# Reading a Minibinder Against a YugN Family Protein, One Mutation at a Time

The target is a YugN family protein from Bacillaceae; the sequence shown may be one domain of it.

Target sequence: MKIEGTNLEGKQLTLIDLDHVMEQLGFVRWAWDYKRATYDYKFEDHKSGHTFYLRVPAVCLKGEIQDEPNESVLELAEPYIGRHLHPHGFDYEFKFPSTILDNAKRKLDSLERQINHLVEA

Starting binder, 63 residues: MSREERILEAYAEFAKEEIRRARRLSRESDDEDEREFLFDELEHYQSEYSYVREILKFLERNQ

Every structure and every binding outcome below is inferred by computation; nothing has been measured.

## 1. E48D

Q: The starting design is the first reference. In helix 2 of the binder, E48D swaps one acid for a shorter one. Does the prediction change?

A: Hardly: the two score about level, and the reference stays. E48 hydrogen-bonds to the target's H88, and D48 keeps that bond while also resting against the H88 ring. Elsewhere, the backbone hydrogen bond from the binder's R35 to the target's R36 disappears. Both side chains carry a negative charge, which probably explains why so little changes.

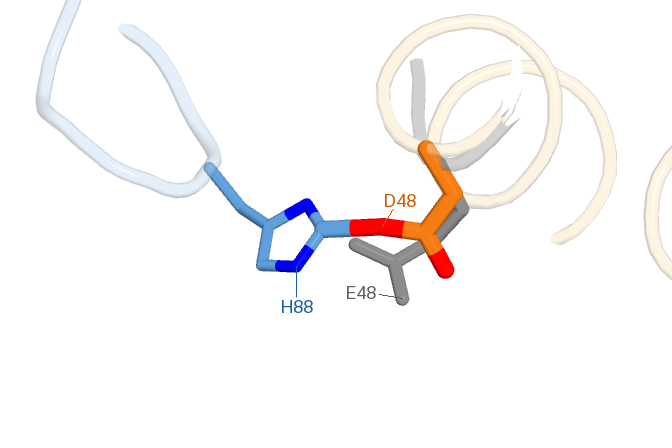
Binder mutation E48D beside the target's H88, with the old side chain in gray, the new one in orange and the target in blue. In every panel, a dashed line is a polar contact in that particular model; the text counts only contacts that most of the models share.

## 2. S50D

Q: Further along helix 2, S50D replaces a small neutral side chain with an acid. Is that a better or a poorer predicted binder?

A: A better one, and it becomes the new reference. S50 only touches the target's W30, while D50 hydrogen-bonds to it. The binder's E43 shifts too, giving up its contact with A31 and its salt bridge to the target's R55 and settling against W30. A likely reason is that the charged acid is a stronger polar partner for W30 than serine is.

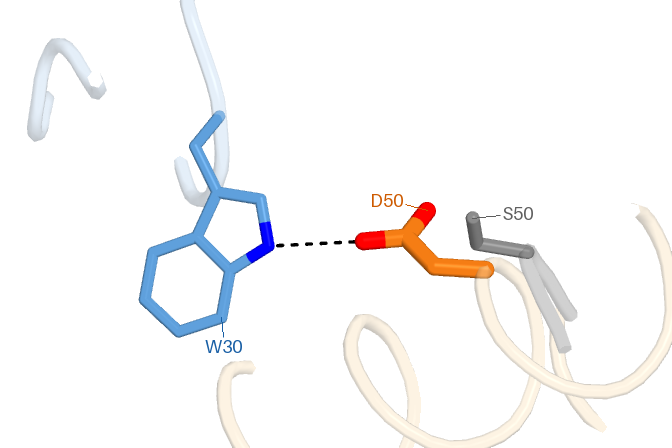
Binder mutation S50D and the target's W30.

## 3. R23N + R35L + E48Q

Q: Three mutations arrive together: R23N in helix 1, and R35L and E48Q in helix 2. Each removes a charge. How does the set fare?

A: It scores far below the reference, which stays. The calculation no longer finds a bound arrangement it trusts, so there are no new contacts to read. In the reference, R23's side chain hydrogen-bonds to the backbone of the target's W32 and lies along W32, D33 and Y34. R35 offers a backbone hydrogen bond to the target's R36, and E48 makes only slight contact with H88. Losing R23's long charged side chain may matter most, but this round cannot separate the three.

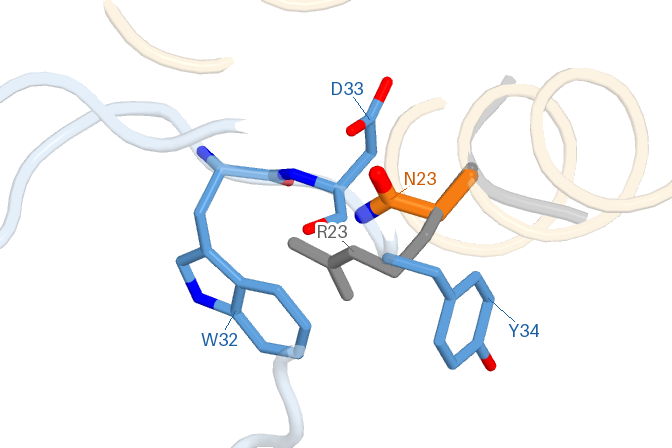
Binder mutation R23N, laid onto the reference's pose, near the target's W32, D33 and Y34.

## 4. R27K + E36H + Q46V

Q: R27K in helix 1 keeps a positive charge, E36H in helix 2 gives up an acid, and Q46V in helix 2 trades a polar side chain for a greasy one. Does the trio hold?

A: No, the calculation strongly disfavors it, and the reference is unchanged. Again no trustworthy bound pose emerges. What is at stake is R27's salt bridge to the target's E64 and its contact with Y34, E36's salt bridge to the target's R36, and Q46's contact with W30. E36H removes the negative charge facing R36, a plausible cost, though blame cannot be divided among the three.

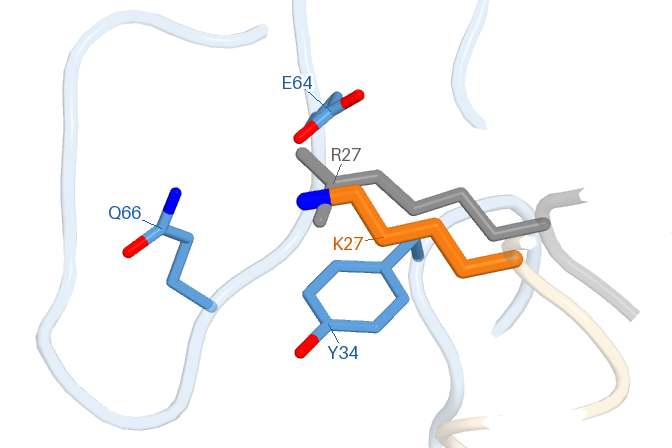
Binder mutation R27K near the target's Y34, E64 and Q66.

## 5. E43D

Q: E43, in the middle of helix 2, becomes the shorter acid D43. The charge is the same; is the score?

A: It drops, so this is a poorer predicted binder and the reference stays. On paper D43 looks busy: where E43 lies against the target's W30, D43 hydrogen-bonds to W30 and forms a salt bridge with R55. But its neighbors change as well. The binder's L42 loses A31, and D50 swaps its hydrogen bond with W30 for simple contact. Since charge is preserved, the shorter side chain is the likelier culprit.

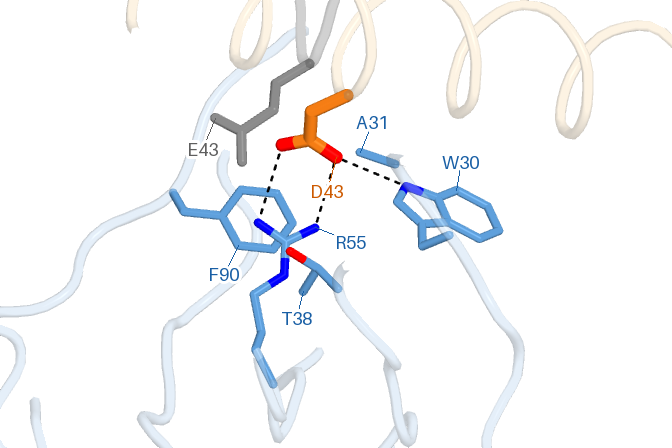
Binder mutation E43D among the target's W30, A31, T38, R55 and F90.

## 6. R23L

Q: R23 returns, this time alone. R23L puts a greasy, uncharged side chain at this helix 1 position. Can leucine stand in?

A: Not by this calculation: the score falls far below the reference, which remains in place, and no credible pose is found. R23 hydrogen-bonds to the backbone of the target's W32 and covers W32, D33 and Y34. Leucine has neither the charge nor the polarity to replace that bond, a reasonable explanation for the loss. With round 3, this makes R23 look essential, without clearing R35L or E48Q.

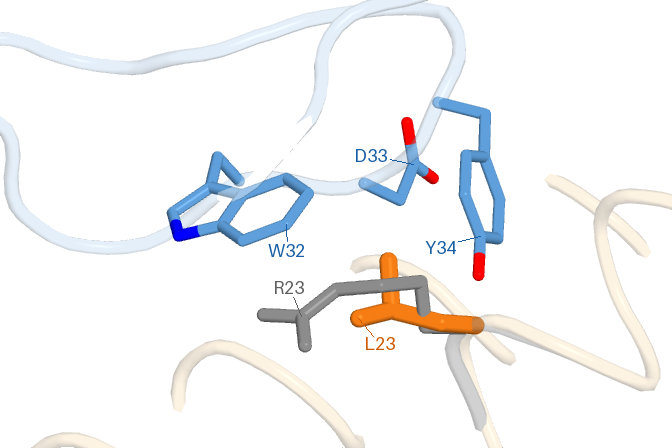
Binder mutation R23L, laid onto the reference's pose, near the target's W32, D33 and Y34.

## 7. L42A

Q: L42A trims a greasy side chain in helix 2 to a small one. How much does the lost bulk matter?

A: A great deal, it seems. The mutation scores far below the reference, which is kept, and the predicted complex loses its confident pose. L42 rests against the target's A31 and W32. Alanine is still nonpolar but much smaller, so the probable problem is an underfilled contact.

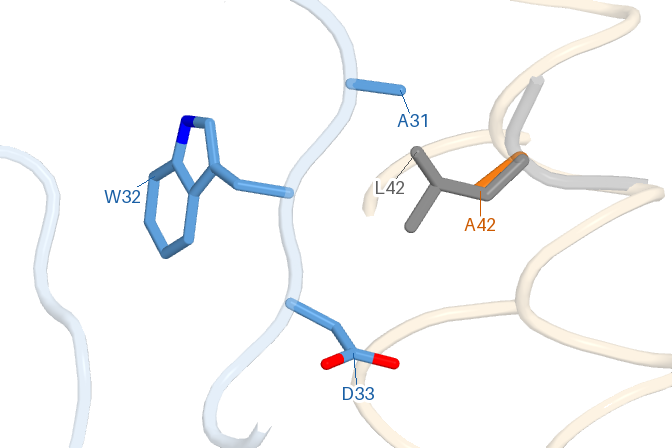
Binder mutation L42A, laid onto the reference's pose, near the target's A31, W32 and D33.

## 8. S47D

Q: S47D places a new acid in helix 2, three positions before D50. Does another negative charge help or hurt?

A: It helps: the mutation is favored by the calculation and becomes the new reference. S47 has only a glancing contact with the target's W30. D47 hydrogen-bonds to H84 and to the backbone of G89, and sits against H88 and F90. This part of the target is rich in histidine, which can carry positive charge, so an acid plausibly suits it better than serine.

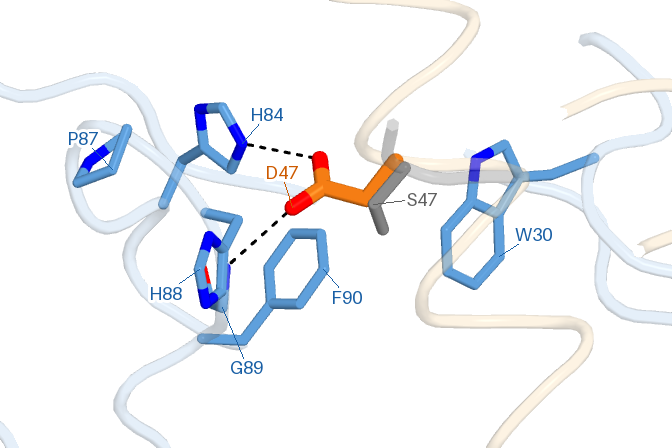
Binder mutation S47D among the target's W30, H84, P87, H88, G89 and F90.

## 9. D40H

Q: D40H exchanges an acid for an aromatic, weakly basic side chain in helix 2. Does the score move?

A: Barely, if at all; the reference stays. Neither D40 nor H40 holds a steady contact with the target, which fits the flat result.

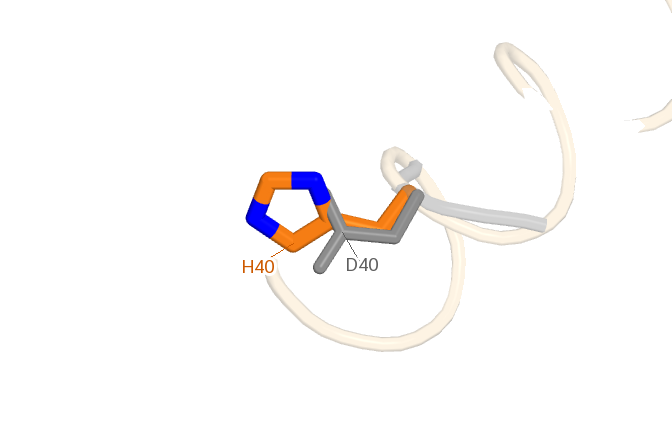
Binder mutation D40H, with no target residue close enough to draw.

## 10. R24E

Q: In helix 1, R24E reverses a charge right beside R23. What follows?

A: Roughly a tie, so the reference is retained. R24 has no steady partner on the target, whereas E24 hydrogen-bonds to Y34 and rests against it. The new contacts bring no clear predicted gain, and nothing in the model says why.

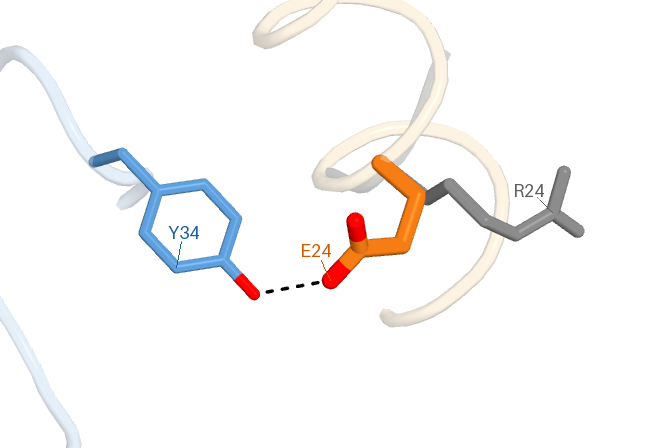
Binder mutation R24E and the target's Y34.

## 11. F39L + E43I + E48I

Q: Three helix 2 positions turn greasy or stay so: F39L loses an aromatic ring, and E43I and E48I each lose an acid. Is a more hydrophobic face better here?

A: No. The set scores far below the reference, which stands, and yields no reliable pose. F39 normally covers the target's A31, W32, D33 and R36, E43 lies against W30, and E48 hydrogen-bonds to H88. Removing two acids from a surface with polar partners is a likely cost, but the ring's loss may count as much.

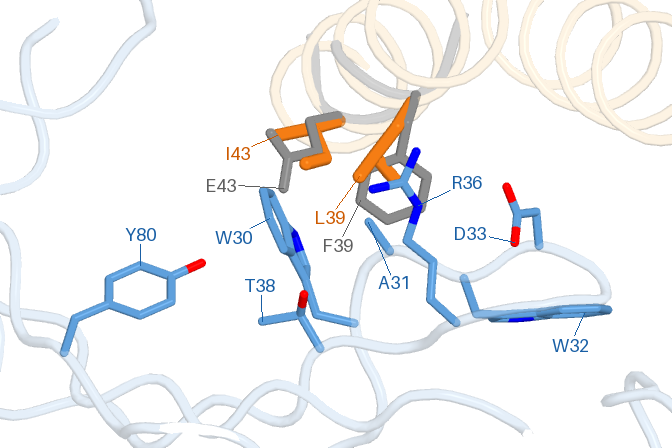
Binder mutations F39L and E43I, laid onto the reference's pose, near the target's W30, A31, W32, D33, R36, T38 and Y80.

## 12. R27S

Q: R27S shortens a helix 1 side chain and removes its positive charge. Can the design absorb that?

A: Not fully: it is a poorer predicted binder, and the reference holds. S27 still touches the target's Y34, but R27's salt bridge with E64 is gone. Serine has no charge to offer E64, which probably accounts for the drop.

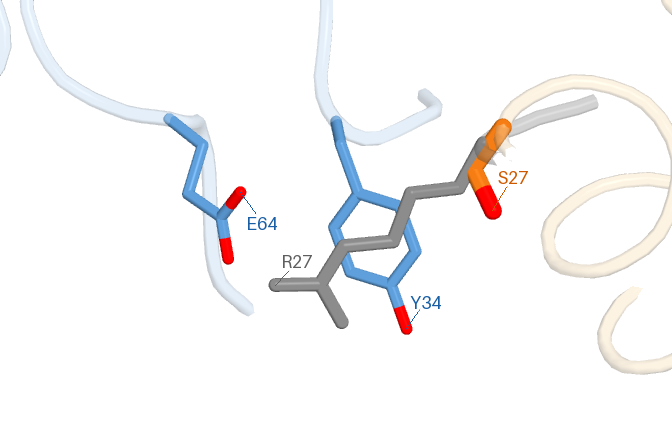
Binder mutation R27S near the target's Y34 and E64.

## 13. R24E + L42I + H44Y

Q: R24E comes back, joined in helix 2 by L42I, which reshapes a greasy side chain, and H44Y, which swaps one aromatic for another. Does the combination rise or fall?

A: It rises above the reference and replaces it. E24 again bonds to and touches the target's Y34. I42 keeps A31 but loses W32, and Y44 stays against H88 as H44 does. D47 adds a hydrogen bond to H88, while S26 loses one to the target's D33. R24E alone is neutral in round 10, so the gain probably needs the other mutations, though which one is unresolved.

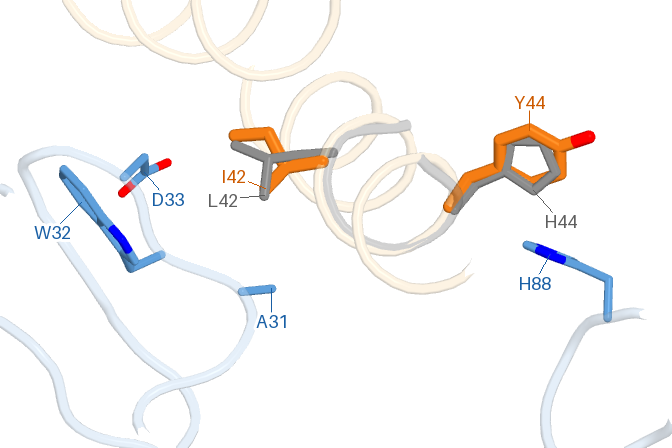
Binder mutations L42I and H44Y near the target's A31, W32, D33 and H88.

## 14. E43Q

Q: E43Q keeps nearly the same size but drops the negative charge. Is shape enough?

A: Evidently not: the score is far below the reference, which stays. E43 lies against the target's W30, while Q43 moves to A31. Because size barely changes, the missing charge is the natural suspect.

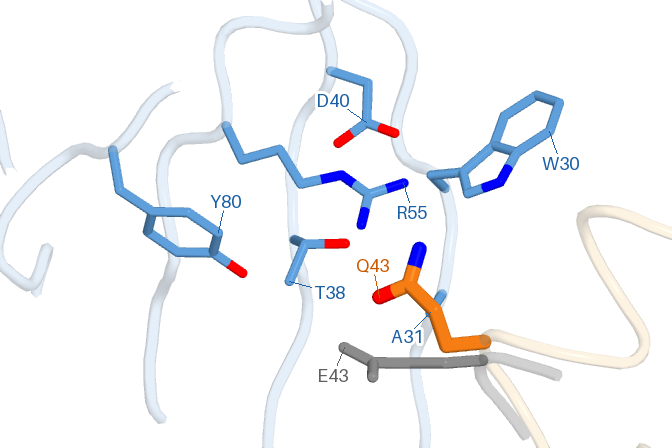
Binder mutation E43Q among the target's W30, A31, T38, D40, R55 and Y80.

## 15. E36M + F39Y + D47Q

Q: In helix 2, E36M and D47Q each remove an acid, while F39Y adds a hydroxyl to an aromatic ring. What does the trio do?

A: It is strongly disfavored, and the reference remains. Y39 keeps all of F39's contacts and adds hydrogen bonds to T38 and to the backbones of A31 and T38. M36, however, scarcely meets the target's R36, where E36 has a salt bridge. Q47 keeps H88 and the G89 backbone and reaches W30, but loses F90 and the hydrogen bonds to H84 and H88. New bonds also appear from the binder's S26 to D33, E32 to R36 and E43 to R55. The two lost acids may outweigh these additions, but the round cannot apportion the damage.

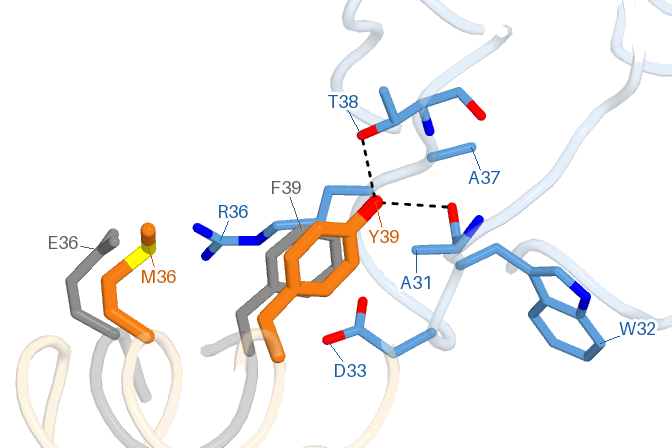
Binder mutations F39Y and E36M near the target's A31, W32, D33, R36, A37 and T38.

## 16. D47P

Q: D47P, alone, puts a rigid, uncharged side chain in helix 2. Does the site tolerate it?

A: No, it falls far below the reference, which is kept. P47 touches only the target's W30, and every D47 contact with H84, H88, G89 and F90 is lost. E43 leaves W30, and E48 no longer rests against H88, although S26 bonds to D33 and E43 to R55. Proline's side chain has no charge or polar group to replace the acid, a probable part of the cost.

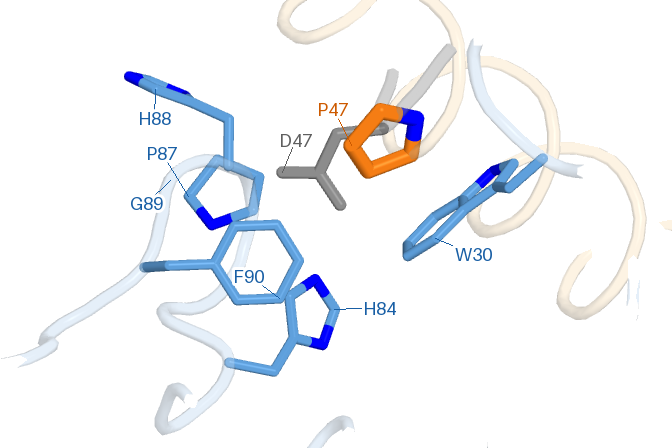
Binder mutation D47P among the target's W30, H84, P87, H88, G89 and F90.

## 17. D40H

Q: D40H is tried again, now on the updated reference. Does the new background matter?

A: Not noticeably; the scores are about equal and the reference is unchanged. Residue 40 still has no steady contact with the target in either form.

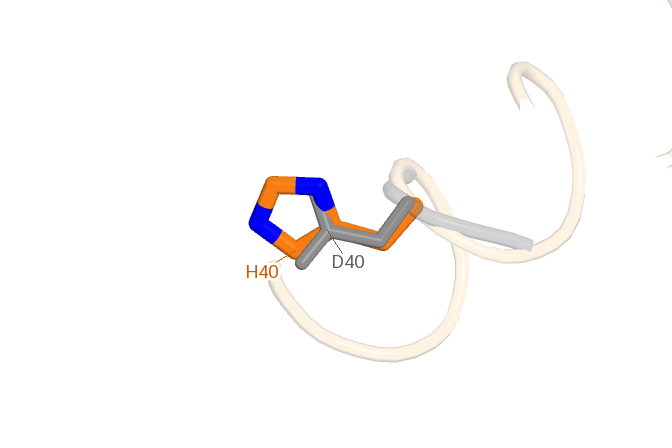
Binder mutation D40H on the newer reference, with no target residue close enough to draw.

## 18. E43D

Q: E43D also returns on the newer reference. Does the shorter acid fare differently here?

A: It does worse still, landing far below the reference, which stays. D43 hydrogen-bonds to the target's W30, touches A31 and pairs with R55, and S26 regains D33. Yet D50 trades its hydrogen bond with W30 for plain contact, and D47 loses F90 and the G89 backbone. As in round 5, charge is kept, so the shorter length is the likelier problem.

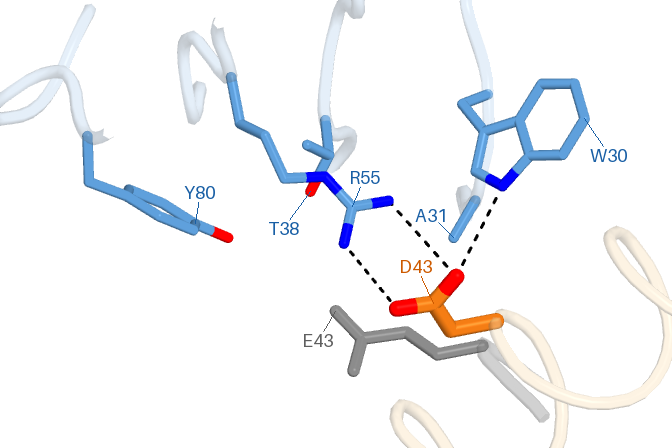
Binder mutation E43D among the target's W30, A31, T38, R55 and Y80.

## 19. K16Q + R35E + D47S

Q: K16Q in helix 1 drops a charge, R35E in helix 2 reverses one, and D47S removes an acid. Where does the set land?

A: About level with the reference, which is retained. S47 makes only faint contact with W30, H88 and F90, a clear loss of interactions. E35, though, gains a salt bridge with the target's K35 and keeps the backbone hydrogen bond to R36. S26 bonds to D33, and the backbones of S26 and S29 bond to K35. Residue 16 touches nothing steadily either way. The new opposite-charge pair may offset the loss at 47, but the mutations are not separated.

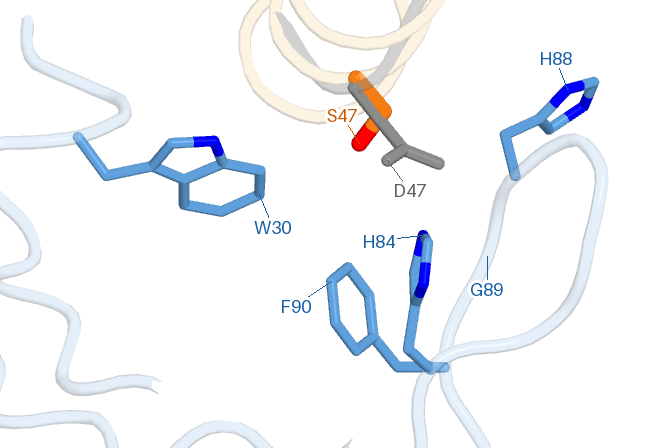
Binder mutation D47S near the target's W30, H84, H88, G89 and F90.

## The final design

The reference from round 13 is the overall best. It carries R24E, L42I, H44Y, S47D and S50D, scores far above the starting design, and has a confidently predicted interface.

Final sequence: MSREERILEAYAEFAKEEIRRARELSRESDDEDEREFLFDEIEYYQDEYDYVREILKFLERNQ

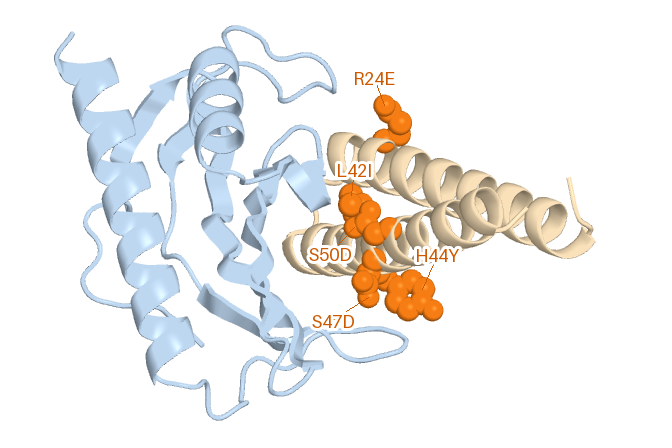
The whole final complex, with the target in pale blue, the binder in pale orange and the side chains that differ from the start as orange spheres.

## What this target wants from a binder

The predictions favor a long, positively charged arginine at binder position 23, against the target's W32 to Y34; leucine alone fails badly there, and asparagine fails in company. They also favor arginine at 27, facing E64. Serine is worse, and lysine appears only in a failed trio, so positive charge alone may not suffice.

In helix 2, position 42 calls for a bulky greasy side chain against A31: alanine is too small, while isoleucine sits in the best design. Position 43 favors glutamate specifically, since both the shorter acid and the neutral lookalike lose. An acid at 50 suits W30, and one at 47 suits the stretch from H84 to F90. Proline at 47 is to be avoided, though serine there is tolerated alongside other changes.

Other preferences are less certain. Phenylalanine at 39 and glutamate at 36 look worth keeping, but their replacements are tested only in groups. At 48 either acid works, while neutral replacements appear only in failed sets. An aromatic at 44 can rest against H88. Positions 24 and 40 tolerate the single changes tried.

Finally, a longer list of contacts is no guarantee: E43D gains bonds and still scores lower, both times.